# Nanobody replacements against a 2OG-Fe(II) oxygenase

The target is a 2OG-Fe(II) oxygenase from Denitrobaculum tricleocarpae.

Target sequence: MQGAAPYGVLQYVIRNRQIQKYLDEKLARRIRPEVEKAFQTGFSKREDYRIAAYAAASGDSLAAHRDNPTAKTRHRRFSVFVTLNAEDFEGGALRFREYGCQDYRVGTGSAIIWSCSLLHEVRPVTQGQRFILGTHFFGN

Starting nanobody, numbered sequentially along the chain: QVQLQESGGGLVQAGGSLRLSCAASGSTSSPLSEGWYRQAPGKQREFVAISAFGVEFYAGSVKGRFTISRDNAKNTVYLQMNSLEPEDTAVYYCNVWEGRNRYWGQGTQVTVSA

Backbone model:
């Protein structure tokens, strides 16, 4: 089964419009030029911002998947997350298994951006709790 | 520089309630996240509750019993703890991320007697 749906983690949509506007200004605005440089293309739209929680107690992970494989997700071009509490957990790294065994972790307040078409997984959180802020960008 | 001061700890009977407060002083810009952690003797510090961007998360062991909240006018974060159990006994710490820095309070002791 391919799709965006194999998330065994809690997700909460950010509904406060002032916070949404703040994230558009501080996150999307900063990301757009980097995406244009790296991918030679951009974006004009986003999905809702979401916060996801991964707990070691339940062994939370995300199995390898792509973010845009279904009709409902095919619009997605770039995925992003920002780590909210990097010192509070172990494990939970992003891995792109088609490109080897490299694990990607970033510090609190830093973002990882990738093409929605890349196969990726989130390795199990082995201690603590991992919180990230994420969304998908599209359009243009 | 942000300084955090916890208060409201103490001794309480099982089934009782306490409200912890975490007053922040110094810089008061909007933090990335704020939360409560606890450490029992001989154990690692564990997550209790976090509030980030208006979204609240709780450890499974306290969900439904504990509530995190904020009073912006007082620049104070609270942890309301209801239906306390002896297993909740620990030193409770608040923390915030502001900018790229993480700040911790000194902790407040909560002891729940059977």
């Amino acid at each position: 089964m391919q799709g965006a749906a194999p998330y065994g983690v809690l997700q909460y949509v950010i509904r406060n419009r002032q916070i949404q506007k703040y994230l558009d200004e501080k996150l999307a605005r900063r990301i757009r030029p980097e995406v244009e440089k790296a991918f030679q293309t951009g974006f004009s739209k986003r999905e809702d911002y979401r916060i996801a929680a991964y707990a070691a107690a339940s062994g939370d992970s995300l199995a390898a998947h792509r973010d845009n494989p279904t009709a409902k997700t095919r619009h997605r071009r770039f995925s992003v997350f920002v780590t909210l509490n990097a010192e509070d957990f172990e494990g939970g790294a992003l891995r792109f298994r088609e490109y080897g065994c490299q694990d990607y972790r970033v510090g609190t307040g830093s973002a990882i951006i990738w093409s929605c078409s890349l196969l990726h997984e989130v390795r199990p959180v082995t201690q603590g709790q991992r919180f990230i802020l994420g969304t998908h960008f599209f359009g243009n | 520089q942000v300084q955090l001061q916890e208060s409201g700890g103490g001794l309480v009977q099982a089934g009782g309630s306490l409200r912890l407060s975490c007053a922040a002083s110094g810089s008061t810009s909007s933090p990335l996240s704020e939360g409560w952690y606890r450490q029992a003797p001989g154990k690692q510090r564990e997550f209790v509750a976090i509030s980030a961007f208006g979204v609240e998360f709780y450890a499974g062991s306290v969900k439904g019993r504990f509530t995190i909240s904020r009073d912006n006018a007082k620049n104070t974060v609270y942890l309301q703890m209801n239906s306390l159990e002896p297993e909740d006994t620990a030193v409770y710490y608040c923390n915030v991320w502001e900018g790229r820095n993480r700040y911790w309070g000194q902790g407040t002791q909560v002891t729940v007697s059977a």

Every structure and effect reported here comes from prediction, and none is measured.

## CDR2 and neighbouring loops

The candidate is A52->I. The binder's A52, in CDR2, only grazes the target's I51 and L84. Scoring against the target places it far above the starting design in predicted binding. Isoleucine rests against both residues and reaches the target's F131, probably filling hydrophobic space that alanine leaves open. I52 is carried forward.

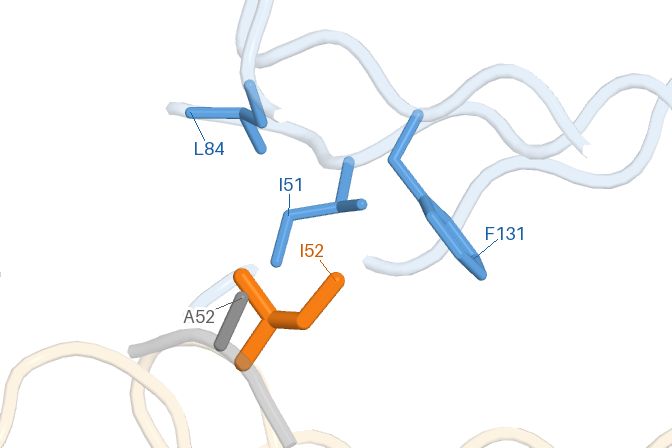
A52->I beside the target's I51, L84 and F131, with the old side chain gray, the new one orange and target residues blue. In every panel, a dashed line is a polar contact in that particular model; the text goes by what most predictions agree on, which may be fewer bonds.

Next is L32->I in CDR1, where leucine lies against the target's Y22. Provided this replacement is present, the binder's hold is predicted to tighten. Isoleucine meets Y22 only lightly, so the contacts do not explain the gain. I32 is kept.

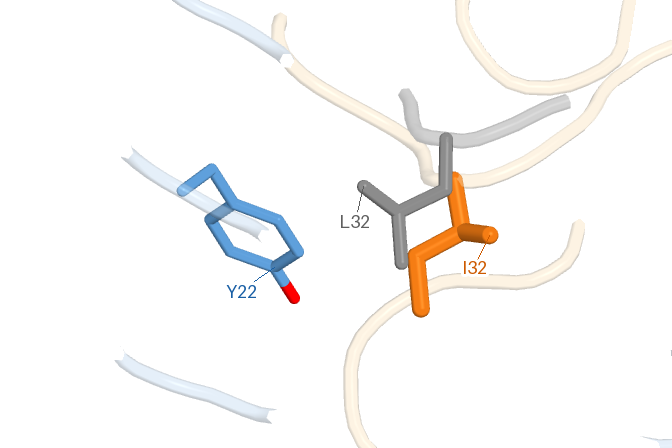
L32->I beside the target's Y22.

In I52->E + F53->Y + G54->V, the old I52 contacts the target's I51, L84 and F131, F53 covers its I14, I19, Y22, L23, I51 and L133, and G54 skims its I19. On this prediction, binding would be much weaker than for the best design so far. The model cannot place this binder reliably. Burying glutamate's charge among hydrophobic residues is a plausible cause, but the replacements cannot be separated. All are dropped.

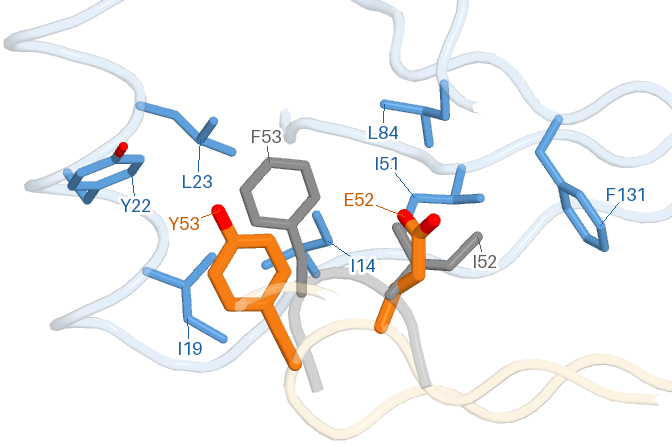
F53->Y and I52->E with the target's I14, I19, Y22, L23, I51, L84 and F131.

F53->L + G54->D + W97->L changes the same F53 and G54, along with CDR3's W97, which touches the target's L84, T108 and G109. This variant shows better predicted binding. L53 keeps phenylalanine's partners except Y22, D54 settles against I19, and L97 retains L84 and T108. The binder's R100 gains the target's G109, and its R102 gains N85 and T108. The smaller leucines may let the loops sit closer, though no single replacement can be credited. The set joins the best design so far.

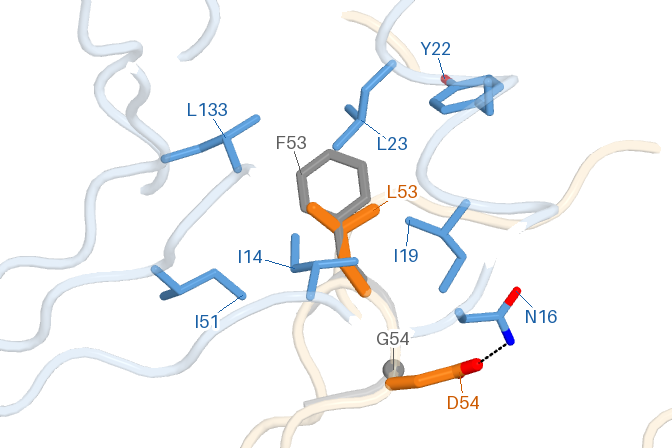
F53->L and G54->D with the target's I14, N16, I19, Y22, L23, I51 and L133.

I52->F replaces the isoleucine nestled among the target's I51, L84 and F131. Predicted binding falls far below that of the best design so far. The ring keeps L84 and F131 but misses I51. Elsewhere, the binder's F47, I50 and F57 lose the target's Q129, F131 and A53, respectively, suggesting that the extra bulk props the surfaces apart. I52 stays.

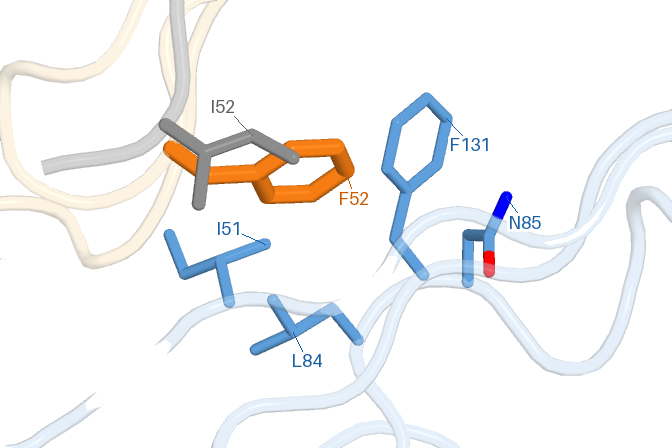
I52->F with the target's I51, L84, N85 and F131.

I52->V + L53->F + V55->I alters I52 again, plus L53, which touches the target's I14, I19, L23, I51 and L133, and V55, which touches its Y12 and I51. With these present, the hold is expected to loosen. F53 adds the target's Y22 and I55 adds its M1, but V52 loses L84 and F131, which may outweigh both additions. None is kept.

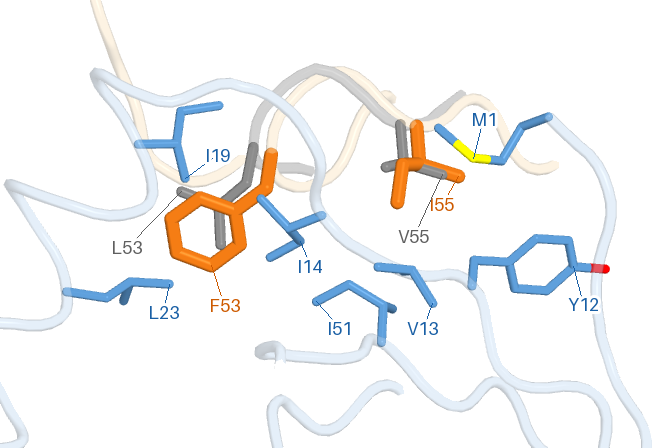
L53->F and V55->I with the target's M1, Y12, I14, I19, L23 and I51.

## CDR3 and the surrounding contacts

R100->G removes a CDR3 arginine that leans on the target's G109 and hydrogen-bonds to its S110. On this prediction, binding would be essentially no different. Glycine just brushes T108 and G109. The binder's I32 moves closer to the target's Y22, while framework Q44 loses a hydrogen bond to the target's Q127. The arginine's contacts appear dispensable, but with no gain, R100 remains.

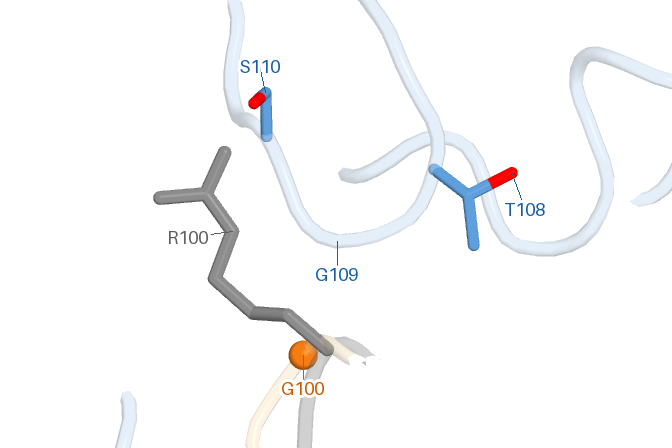
R100->G with the target's T108, G109 and S110.

The next candidate is I32->W + L53->Y + R102->N. I32 grazes the target's Y22 and L84, and L53 sits in the hydrophobic patch around its I19. R102 contacts the target's N85 and T108 and forms salt bridges with E87 and D88. The variant shows much poorer predicted binding. W32 reaches L84 and T108, Y53 trades L133 for Y22, and N102 hardly meets E87. The binder's L97 also loses L84, and R100 loses G109. Lost charge pairing and crowding by tryptophan are both possible causes. The set is discarded.

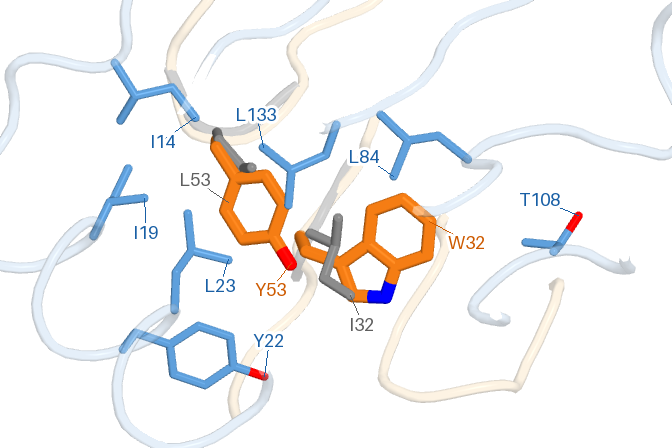
L53->Y and I32->W with the target's I14, I19, Y22, L23, L84, T108 and L133.

## The hydrophobic centre and the loop edges

I52->V now comes alone, at the residue spanning the target's I51, L84 and F131. Scoring places its predicted binding far below the best design so far. Valine reaches only I51. With alanine and phenylalanine also inferior, the site seems to need isoleucine's reach without further bulk. The earlier candidate containing V52 lost less, so its other replacements may have partly compensated. I52 is retained.

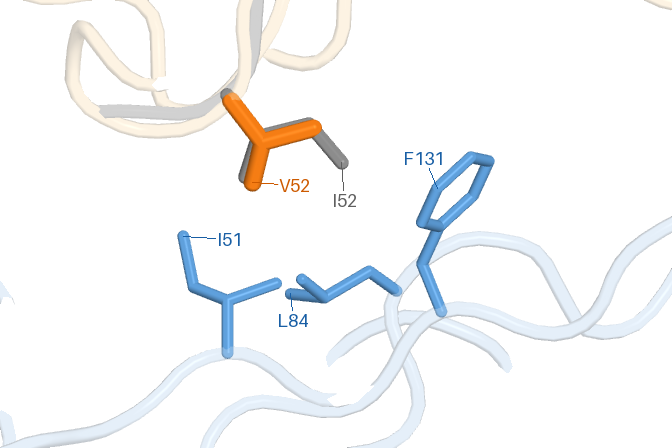
I52->V with the target's I51, L84 and F131.

S30->T changes a CDR1 serine with no persistent target contact. With threonine present, the binder's grip is predicted to hold. It makes only glancing contact with the target's Y22, probably too little to matter. S30 stays.

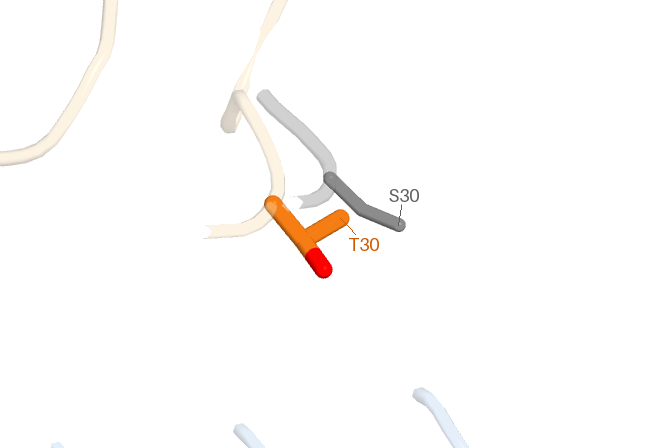
S30->T, with no target residue close enough to be drawn.

R100->T returns to the arginine beside the target's G109 and S110. On this prediction, binding would be about the same. Threonine keeps G109 and gives up the S110 hydrogen bond, again suggesting that this bond contributes little. It is not adopted.

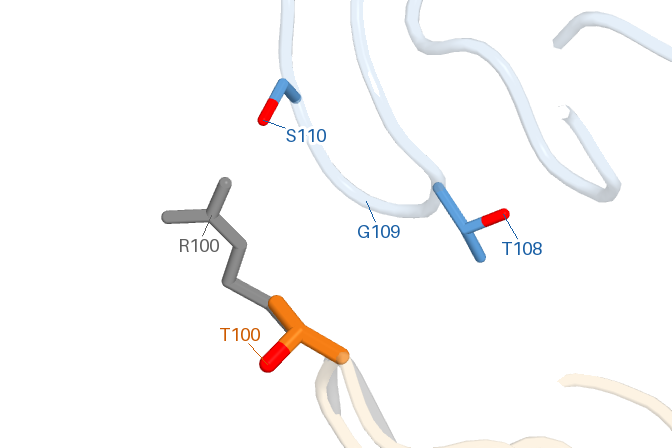
R100->T with the target's T108, G109 and S110.

G99->D adds a side chain at a CDR3 position with no regular partner on the target. The variant shows unchanged predicted binding. Aspartate skims the target's Y22 and K26, but no salt bridge to the lysine appears. G99 remains.

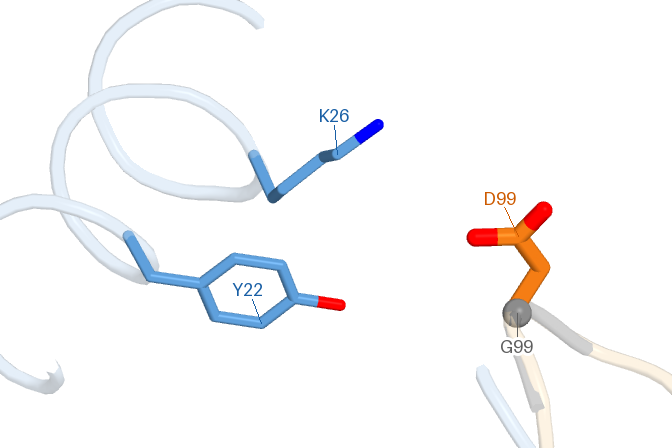
G99->D with the target's Y22 and K26.

In I50->Y + R100->Y + R102->H, CDR2's I50 rests on the target's F131, R100 meets its G109 and S110, and R102 pairs with its E87 and D88. Scoring puts predicted binding far below the best design so far. Y50 still touches F131. Y100 contacts the target's K26, R30 and G109 and hydrogen-bonds to the K26 backbone. H102 keeps T108 and hydrogen-bonds to E87, while the binder's R45 forms a salt bridge with D88. These new contacts may fail to make up for R102's salt bridges, or tyrosine may crowd position 50. Nothing is carried forward.

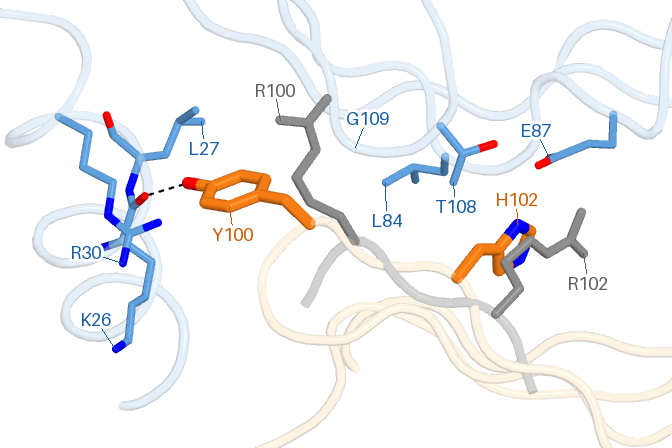
R102->H and R100->Y with the target's K26, L27, R30, L84, E87, T108 and G109.

## Around the target's L84 and Y12

I32->L + F57->S + R100->W changes I32, near the target's Y22 and L84, and R100, by its G109 and S110. It also changes CDR2's F57, which covers the target's Y12, I51, A53 and F131. Provided all are present, the hold is predicted to loosen. L32 contacts L84, W100 contacts V82 and G109, and S57 keeps only F131. The binder's L53 loses L133, and L97 loses T108. Removing the ring at 57 is a likely cost, although the candidate also undoes the favorable L32->I. It is set aside.

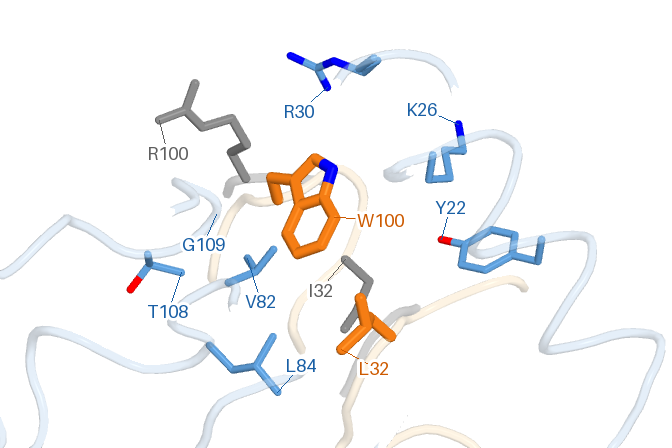
R100->W and I32->L with the target's Y22, K26, R30, V82, L84, T108 and G109.

S33->T alters a CDR1 serine that has no consistent target contact. On this prediction, it would make little difference to binding. Threonine grazes the target's L84, while the binder's L53 slips off the target's I51. S33 is kept.

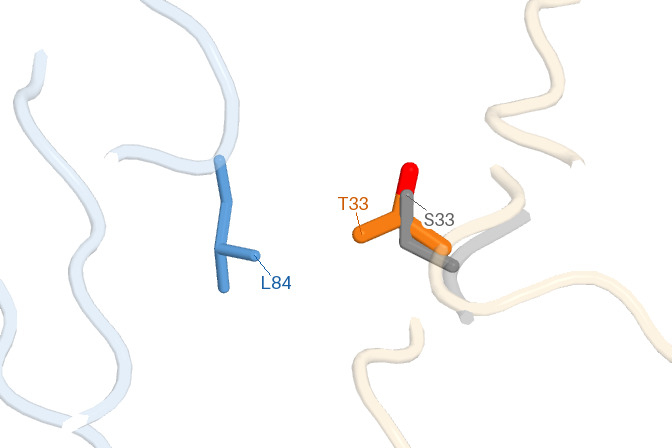
S33->T with the target's L84.

F57->Y adds a hydroxyl to the ring lying across the target's Y12, I51, A53 and F131. This variant shows poorer predicted binding. Those contacts all persist, though the binder's Q44 loses its hydrogen bond to the target's Q127. R100->G lost that bond without penalty, so the contacts do not explain the decline. The hydroxyl may be awkward to accommodate in a nonpolar setting. F57 stays.

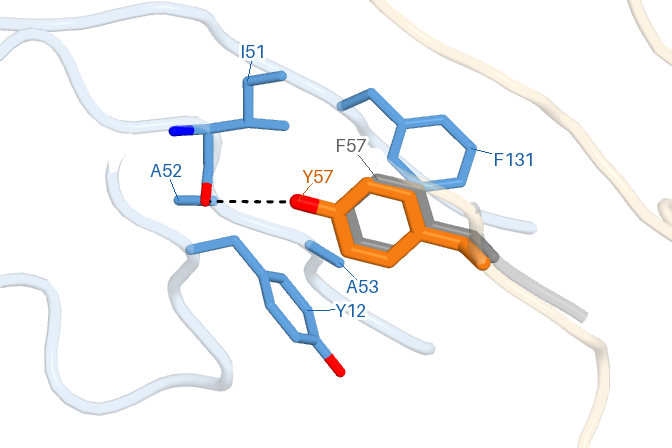
F57->Y with the target's Y12, I51, A52, A53 and F131.

L97->E replaces the CDR3 leucine touching the target's L84 and T108. Scoring places it below the best design so far in predicted binding. Glutamate retains T108 but loses L84, probably because a charged group is a poor partner for leucine. L97 remains.

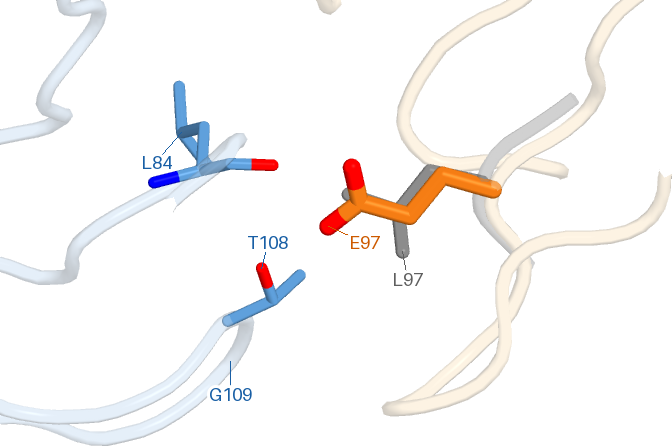
L97->E with the target's L84, T108 and G109.

E56->T changes a CDR2 glutamate with no lasting target contact. With it present, the hold is expected to stay about the same. Threonine finds no stable partner either, so the position seems to lie outside the interface. E56 is retained.

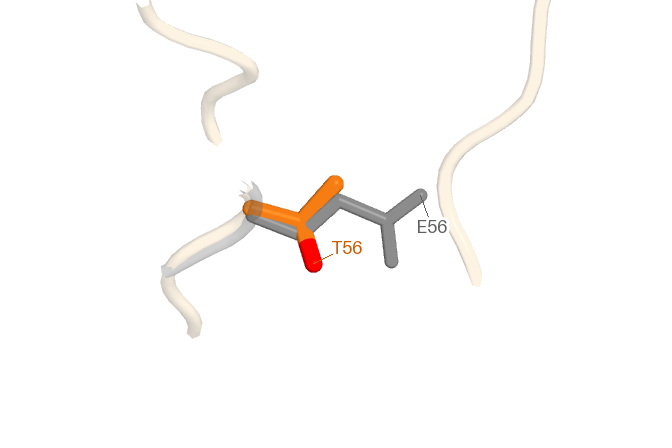
E56->T, with no target residue close enough to be drawn.

## What this target wants from a binder

The best design overall carries L32->I + A52->I + F53->L + G54->D + W97->L. It is predicted to bind far better than the starting nanobody, and its interface is modelled with confidence.

Final sequence: QVQLQESGGGLVQAGGSLRLSCAASGSTSSPISEGWYRQAPGKQREFVAISILDVEFYAGSVKGRFTISRDNAKNTVYLQMNSLEPEDTAVYYCNVLEGRNRYWGQGTQVTVSA

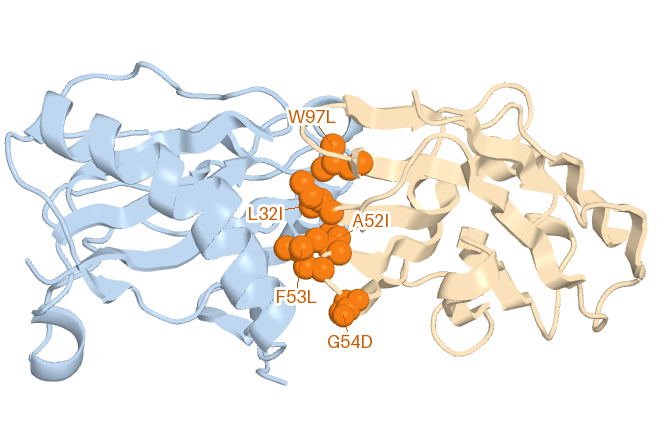
The whole final complex, with the target pale blue, the binder pale orange and side chains that differ from the start as orange spheres.

The predictions favor a closely fitted hydrophobic CDR2. The clearest preference is isoleucine at binder position 52, bridging the target's I51, L84 and F131. Phenylalanine suits position 57, over the target's Y12, I51, A53 and F131. The binder's F47, I50 and V55 extend this nonpolar surface. L53 and D54, by the target's I19, are favored as a set with L97, which offers a nonpolar partner to the target's L84. Isoleucine is preferred to leucine at 32, for unclear reasons.

At the target's acidic E87 and D88, the predictions favor keeping the binder's R102, although it was only replaced alongside other residues. Framework Y37 also hydrogen-bonds to D88. Binder positions 30, 33, 56, 99 and 100 tolerate the single replacements tried, without benefit.

The changes predicted to be worth avoiding are a smaller or aromatic side chain at 52, a hydroxyl on the ring at 57, and a negative charge at 97.